Scientist: What is the target, and where does the binder sit on it?

Colleague: It is the protein component of bacterial ribonuclease P. The site spans helices, strands and loops, with many lysines around exposed aromatic and aliphatic side chains.

Scientist: The target sequence is: MVPKKQQGLSSGERIKSKKDFDELYSSGKILISSDQKIKAIYLIKENSEKAVKIAAVVSKKLGKAVWRNRVKRLIKEAYRLNKREIISSSINAGKNIKLIFSAYALSEKKNKKIGLNEIVPGVLEALSIIKKTL

The starting minibinder, 94 residues long, is: EEEDYEDMDLEEIKEEAKELLEKLEKKEFTVKEVKIVLNYAADLSGDEKIQNAADFLLMDIAKIEDKLSEGDKEIIRKISIKLIKRAIELAEEE

A model of the two together, with the target as the first chain:
Amino acid sequence: MVPKKQQGLSSGERIKSKKDFDELYSSGKILISSDQKIKAIYLIKENSEKAVKIAAVVSKKLGKAVWRNRVKRLIKEAYRLNKREIISSSINAGKNIKLIFSAYALSEKKNKKIGLNEIVPGVLEALSIIKKTL
Amino acid sequence: EEEDYEDMDLEEIKEEAKELLEKLEKKEFTVKEVKIVLNYAADLSGDEKIQNAADFLLMDIAKIEDKLSEGDKEIIRKISIKLIKRAIELAEEE
Repeated sequence: MVPKKQQGLSSGERIKSKKDFDELYSSGKILISSDQKIKAIYLIKENSEKAVKIAAVVSKKLGKAVWRNRVKRLIKEAYRLNKREIISSSINAGKNIKLIFSAYALSEKKNKKIGLNEIVPGVLEALSIIKKTL
Repeated sequence: EEEDYEDMDLEEIKEEAKELLEKLEKKEFTVKEVKIVLNYAADLSGDEKIQNAADFLLMDIAKIEDKLSEGDKEIIRKISIKLIKRAIELAEEE
């Protein structure tokens, strides 16, 4: 039994369903950060929901579970600390945004000790690019 | 009960990839299904060459998606088959 953890993102800020993942994989646009560390798949819709939802995906082949979970946490933390502008822009534009952030050219072999400094620039770049398309 | 699909079950993805591969081989596919296959190839492979090839093809498709000819779709089909087959092999490593 695991006690309730500190909330990083609310339930309404997370992509949880297979249907949403399938929609992003079939219809989303892809960008890769200039430092090659972060890939984002995103979909923007015009509807009454003015929300930004995210997920973080790290392929099992990139490293062991502890490393992968750390990278996922770093991605979500980078988003949480820097989400204000994209959320505000989504509301002002009347748009709903869904994003999957992924580790790109990263692996445990190449980046055994990885920290927020390696993740934040790619996440911010992706958010900036997506914001400009609103 | 909420399910967090974020942790993507590699065995489930591998099984779906095999089903989609059959569709691609039979030429019974949609562009949306090709995009799913390419994303699965990137997720399953753990190999930068396959990941790059799949992701760059996805970005190329996005640039011309509303102008894809039947010939373009055939080329994309053949490339996607090669990438997903290799990704499945790597996911089934020893």

What kind of evidence do we have?

Colleague: All structures and outcomes here are computed predictions, with nothing measured. Each mutant is compared with the reference, the best design so far.

Scientist: What does p.Ala62Gln do in the binder's third helix?

Colleague: It scores far above the start and becomes the reference. Alanine makes no lasting contact, whereas glutamine lies against target Lys29 and hydrogen-bonds to the backbone of target Ile30. The longer, polar side chain probably helps by reaching that strand.

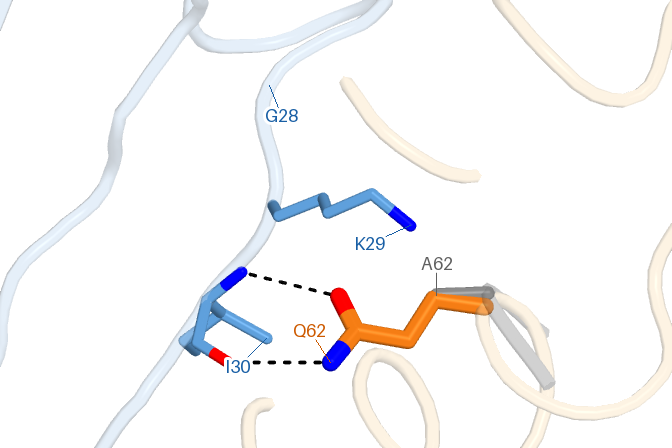
The p.Ala62Gln site, with the old side chain gray, the new one orange, and target Gly28, Lys29 and Ile30 blue. Throughout, dashed lines are the polar contacts of just the one model drawn; the text counts only contacts that most of the models share.

Scientist: And p.Asp7Glu, in the N-terminal loop?

Colleague: It ranks worse. Glutamate keeps the salt bridge to target Lys72 and adds one to Arg68, but binder Glu6 loses its hydrogen bond to the target Ala56 backbone. The extra length may displace the loop.

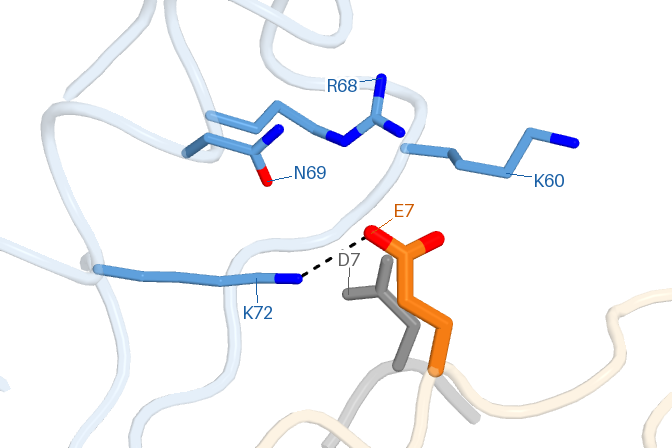
Mutation p.Asp7Glu with target Lys60, Arg68, Asn69 and Lys72.

Scientist: What about p.Glu12Asp + p.Lys35Glu, in the first and second helices?

Colleague: This mutant scores far below the reference. Beforehand, binder Glu12 touches target Lys18, and binder Lys35 hydrogen-bonds to the target Ser26 backbone. The mutant cannot be placed reliably, so its contacts are unknown and neither mutation can be singled out.

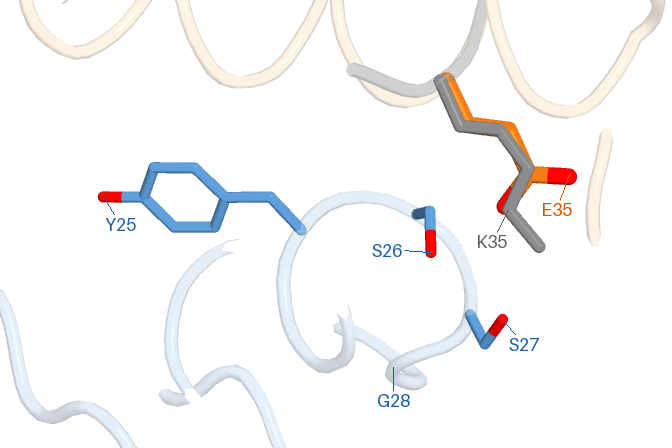
Mutation p.Lys35Glu with target Tyr25 through Gly28.

Scientist: How does p.Phe56Trp fare in the third helix?

Colleague: It ranks about level, so the reference stands. Phenylalanine only grazes target Ile32 and Tyr104, and tryptophan just brushes Tyr104. Neither ring seems to contribute much to the interface.

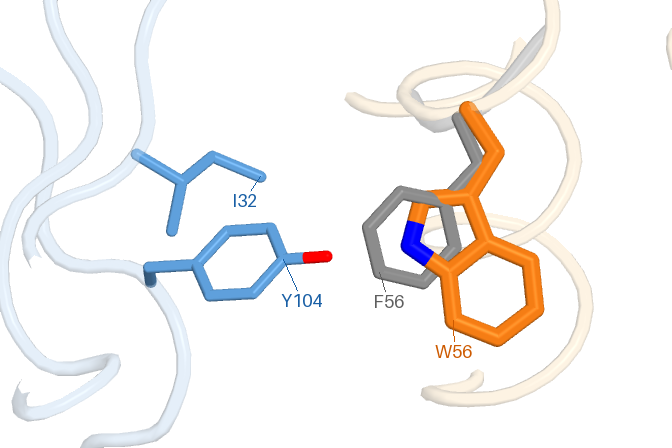
Mutation p.Phe56Trp with target Ile32 and Tyr104.

Scientist: What happens with p.Met8Gly, back in the N-terminal loop?

Colleague: It is expected to hurt. Methionine rests against target Tyr25, while glycine merely skims target Lys60. Binder Glu6 also loses its salt bridge to target Lys76, and binder Glu12 leaves target Lys18. Less hydrophobic contact and more flexibility plausibly loosen this stretch.

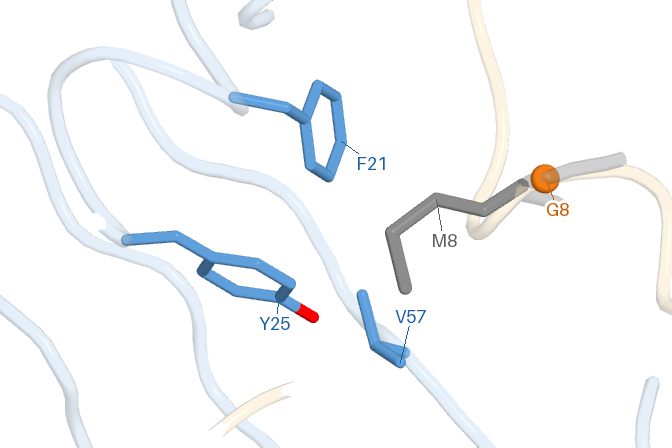
Mutation p.Met8Gly with target Phe21, Tyr25 and Val57.

Scientist: And p.Ile36Trp + p.Asn39Val, both in the second helix?

Colleague: The pair ranks worse. Tryptophan retains isoleucine's contacts with target Tyr25 and Ser26 and adds a hydrogen bond to Asp22. Valine touches target Tyr25 and Ile41 but cannot reproduce asparagine's bond to the Tyr25 backbone. The binder shifts, and its Glu6 loses hold of target Ala55, Ala56 and Lys76, which may outweigh the gains.

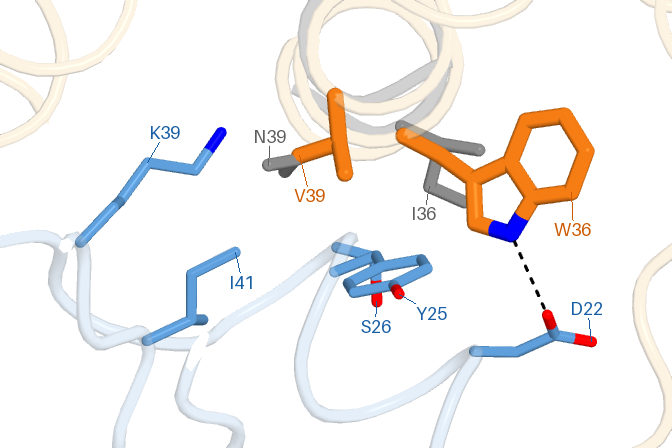
Mutations p.Ile36Trp + p.Asn39Val with target Asp22, Tyr25, Ser26 and Ile41.

Scientist: What of p.Glu6Gln + p.Glu16Asp, in the loop and first helix?

Colleague: That mutant is predicted to bind worse. Binder Gln6 gives up glutamate's salt bridge to target Lys76 and its bond to the Ala56 backbone. Binder Asp16 still pairs with target Lys18 and avoids the like charge of target Asp22. That points toward position 6, though neither change is isolated.

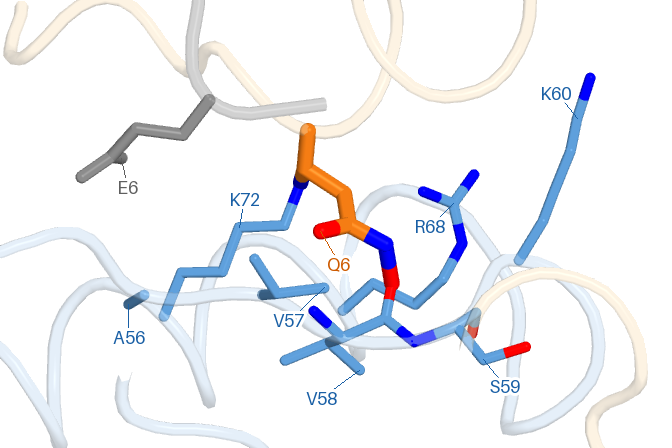
Mutation p.Glu6Gln with target Ala56, Val57 and Lys72.

Scientist: How about p.Lys35Leu?

Colleague: It ranks far worse. Leucine still touches target Ser26, but its side chain cannot donate lysine's hydrogen bond to that backbone. This bond appears important, and a new one from binder Gln62 to the target Gly28 backbone does not compensate.

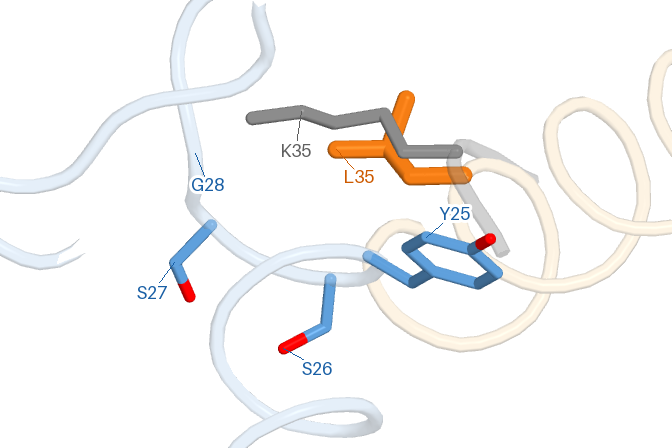
Mutation p.Lys35Leu with target Tyr25 through Gly28.

Scientist: What comes of p.Leu10Phe + p.Gln51Arg, in the first and third helices?

Colleague: The pair scores above the reference, and both are carried forward. Leucine touches target Lys60, while phenylalanine spans Lys60 and Lys61. Where glutamine hardly reaches target Tyr104, arginine lies against it and hydrogen-bonds to its backbone. Binder Asn39 also gains a bond to target Lys39. Either mutation, or both, could be responsible.

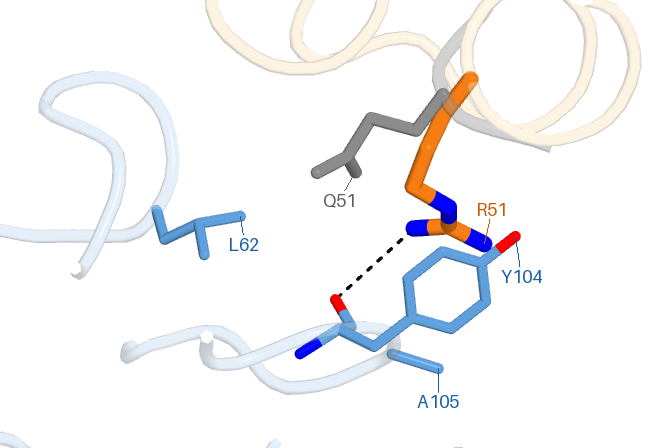
Mutation p.Gln51Arg with target Leu62, Tyr104 and Ala105.

Scientist: And p.Met59Ser, in the third helix?

Colleague: It is predicted to bind far worse. Both side chains touch target Ile30, but small, polar serine presumably covers that hydrophobic strand residue poorly. Binder Arg51 also stops resting against target Tyr104.

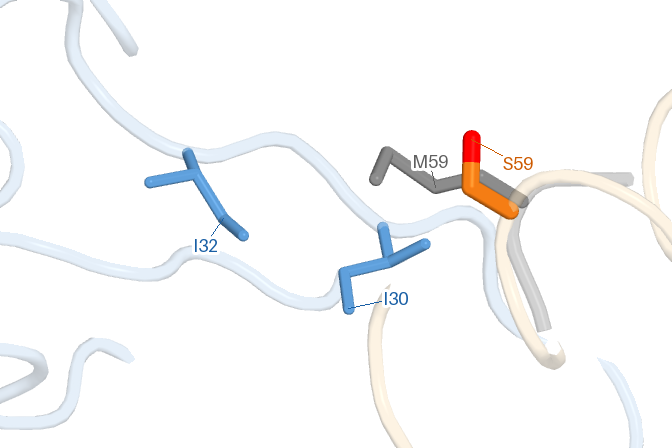
Mutation p.Met59Ser with target Ile30 and Ile32.

Scientist: What does p.Phe10Asp + p.Glu16Asp do?

Colleague: It scores below the reference. Binder Asp10 keeps contact with target Lys60 but loses Lys61, forming no salt bridge with either. Binder Asp16 preserves the bridge to target Lys18, while binder Asn39 loses its bond to target Lys39. Losing the ring may matter, but both mutants containing Asp16 rank worse, so it could contribute too.

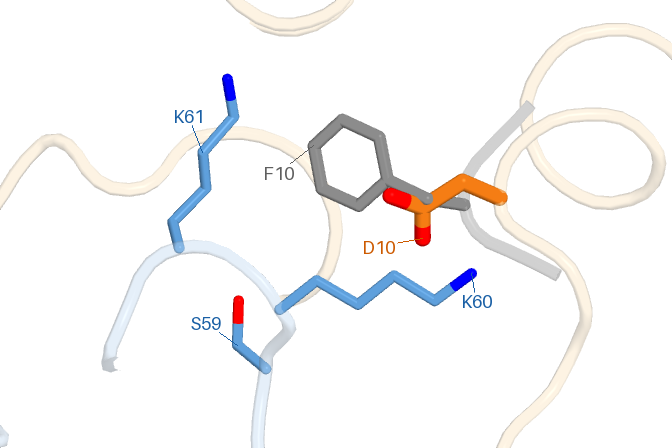
Mutation p.Phe10Asp with target Ser59, Lys60 and Lys61.

Scientist: How does p.Lys32Thr + p.Gln62Glu compare?

Colleague: It ranks far worse. In the second helix, threonine touches target Ser26 as lysine does. Binder Glu62 gains a salt bridge to target Lys29 but loses the Ile30 backbone bond, consistent with glutamate lacking an amide donor. The binder's Asn39 bond to target Lys39 and its Arg51 packing against target Tyr104 also disappear. The blame cannot be divided between the mutations.

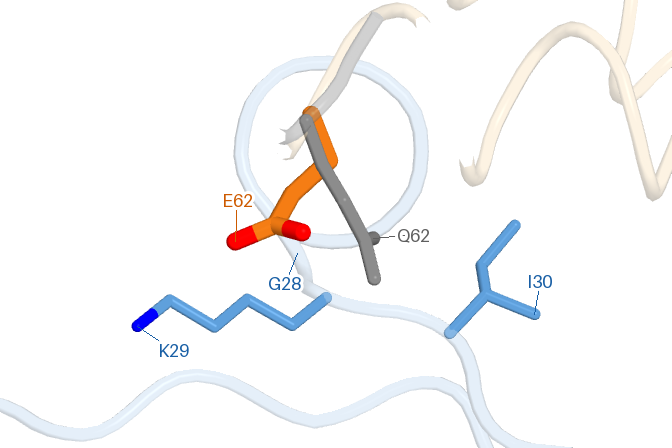
Mutation p.Gln62Glu with target Gly28, Lys29 and Ile30.

Scientist: And p.Asp55Asn, in the third helix?

Colleague: It is expected to help, and becomes the reference. The salt bridge to target Lys39 becomes a hydrogen bond, and contact with target Tyr104 remains while that with Ile30 goes. Binder Glu6 loses its contacts with target Ala55 and Ala56. These changes don't explain the gain, though a neutral amide may cost less to shield from water.

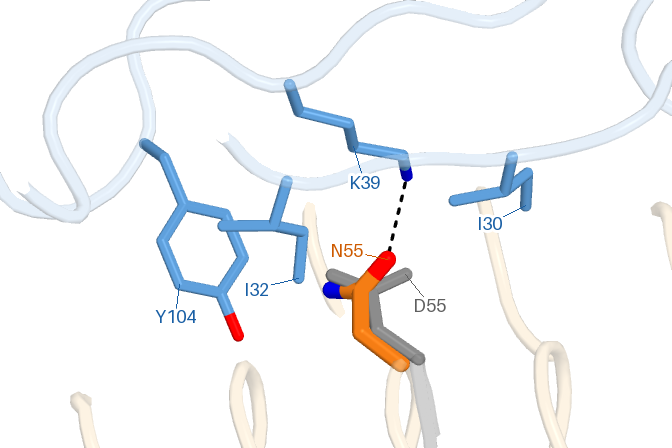
Mutation p.Asp55Asn with target Ile30, Ile32, Lys39 and Tyr104.

Scientist: What about p.Asn39Trp?

Colleague: It scores far below the reference. Tryptophan presses against target Tyr25, Lys39 and Ile41 but forfeits asparagine's hydrogen bonds to the Tyr25 backbone and Lys39. Bonds from binder Asp43 to target Tyr25 and binder Arg51 to target Tyr104 vanish too, suggesting that the ring disrupts a polar network.

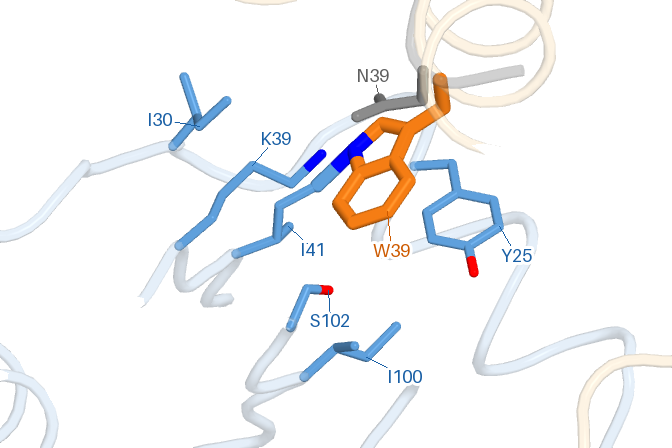
Mutation p.Asn39Trp with target Tyr25, Ile30, Lys39 and Ile41.

Scientist: Where does p.Asn55Lys land?

Colleague: It ranks far worse. Lysine touches target Ile32 and Tyr104 but loses the bond to target Lys39, whose positive charge probably repels it. Farther away, the binder's Asp4 and Glu6 gain contacts, but its Met8 leaves target Val57 and its Phe10 leaves target Lys60 and Lys61.

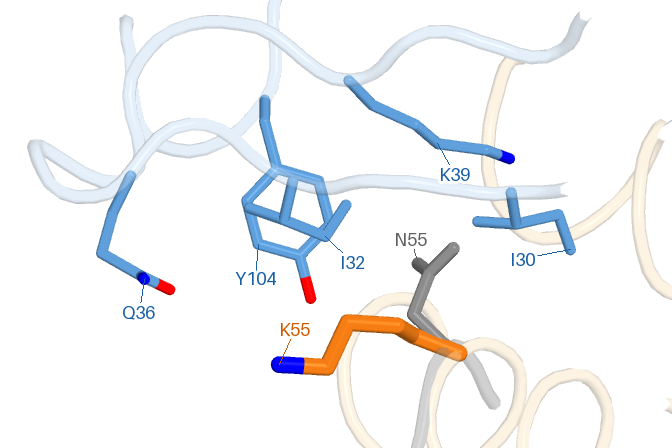
Mutation p.Asn55Lys with target Ile32, Lys39 and Tyr104.

Scientist: And p.Lys35Tyr + p.Leu90Asp, in the second and fourth helices?

Colleague: Together they are expected to hurt greatly. In the reference, binder Lys35 bonds to the target Ser26 backbone, and the backbone of binder Leu90 bonds to target Lys61. No trustworthy arrangement emerges for the mutant, so contacts cannot explain the drop.

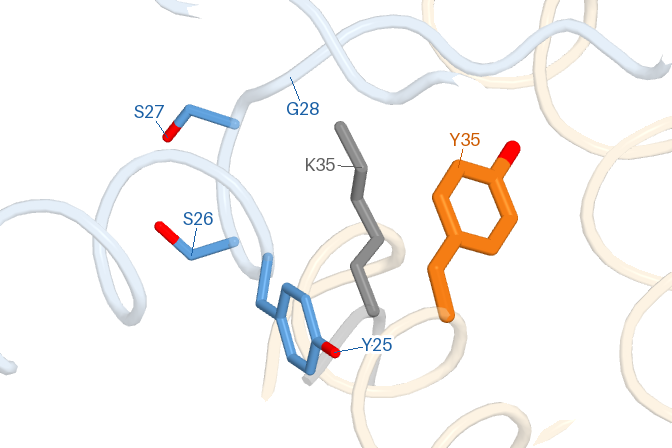
Mutation p.Lys35Tyr, laid onto the reference's pose, with target Tyr25 through Gly28.

Scientist: What happens with p.Asp4Met + p.Gly46Trp, both in loops?

Colleague: This mutant ranks worse. Aspartate grazes target Lys16, and methionine finds no stable partner. Tryptophan leans on target Lys61, which glycine scarcely reaches, but binder Arg51 loses contact with target Ala105. Replacing glycine might strain its loop, though the cause is unresolved.

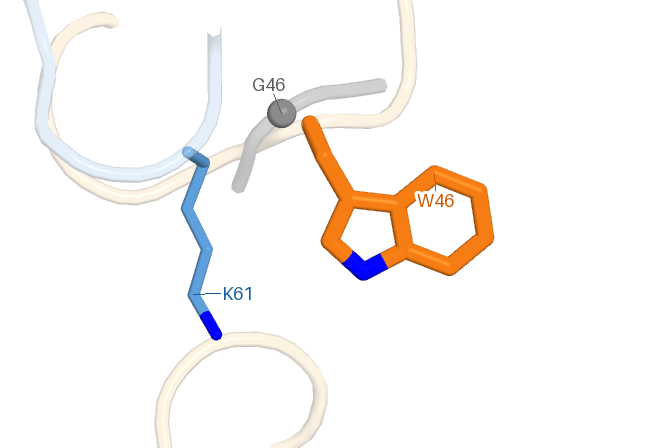
Mutation p.Gly46Trp with target Lys61.

Scientist: Which design ranks best overall?

Colleague: The one carrying p.Leu10Phe + p.Gln51Arg + p.Asp55Asn + p.Ala62Gln. It scores far above the start, with a confidently predicted interface.

Its sequence is: EEEDYEDMDFEEIKEEAKELLEKLEKKEFTVKEVKIVLNYAADLSGDEKIRNAANFLLMDIQKIEDKLSEGDKEIIRKISIKLIKRAIELAEEE

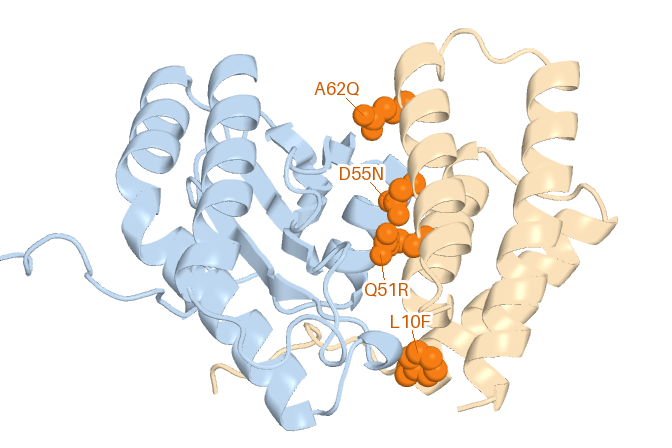
The whole final complex, with the target pale blue, the binder pale orange, and side chains that differ from the start as orange spheres.

Scientist: So what does this target want from a binder?

Colleague: The predictions favor side chains that hydrogen-bond to its backbone: binder Gln62 to target Ile30, binder Lys35 to target Ser26, and binder Asn39 to target Tyr25. Binder Arg51 does likewise at target Tyr104, though its benefit appears only together with binder Phe10, which covers target Lys60 and Lys61.

They also favor long hydrophobic side chains, with binder Met59 over target Ile30 and Ile32, and binder Met8 against target Phe21, Tyr25 and Val57. The binder's acidic Glu6, Asp7 and Glu16 pair with target Lys76, Lys72 and Lys18, respectively. Yet opposite target Lys39, neutral asparagine at binder position 55 ranks above aspartate and far above lysine.

The predictions argue against shrinking those methionines, trading backbone hydrogen bonds for hydrophobic bulk, or assuming that another salt bridge will help simply because the site is rich in lysine.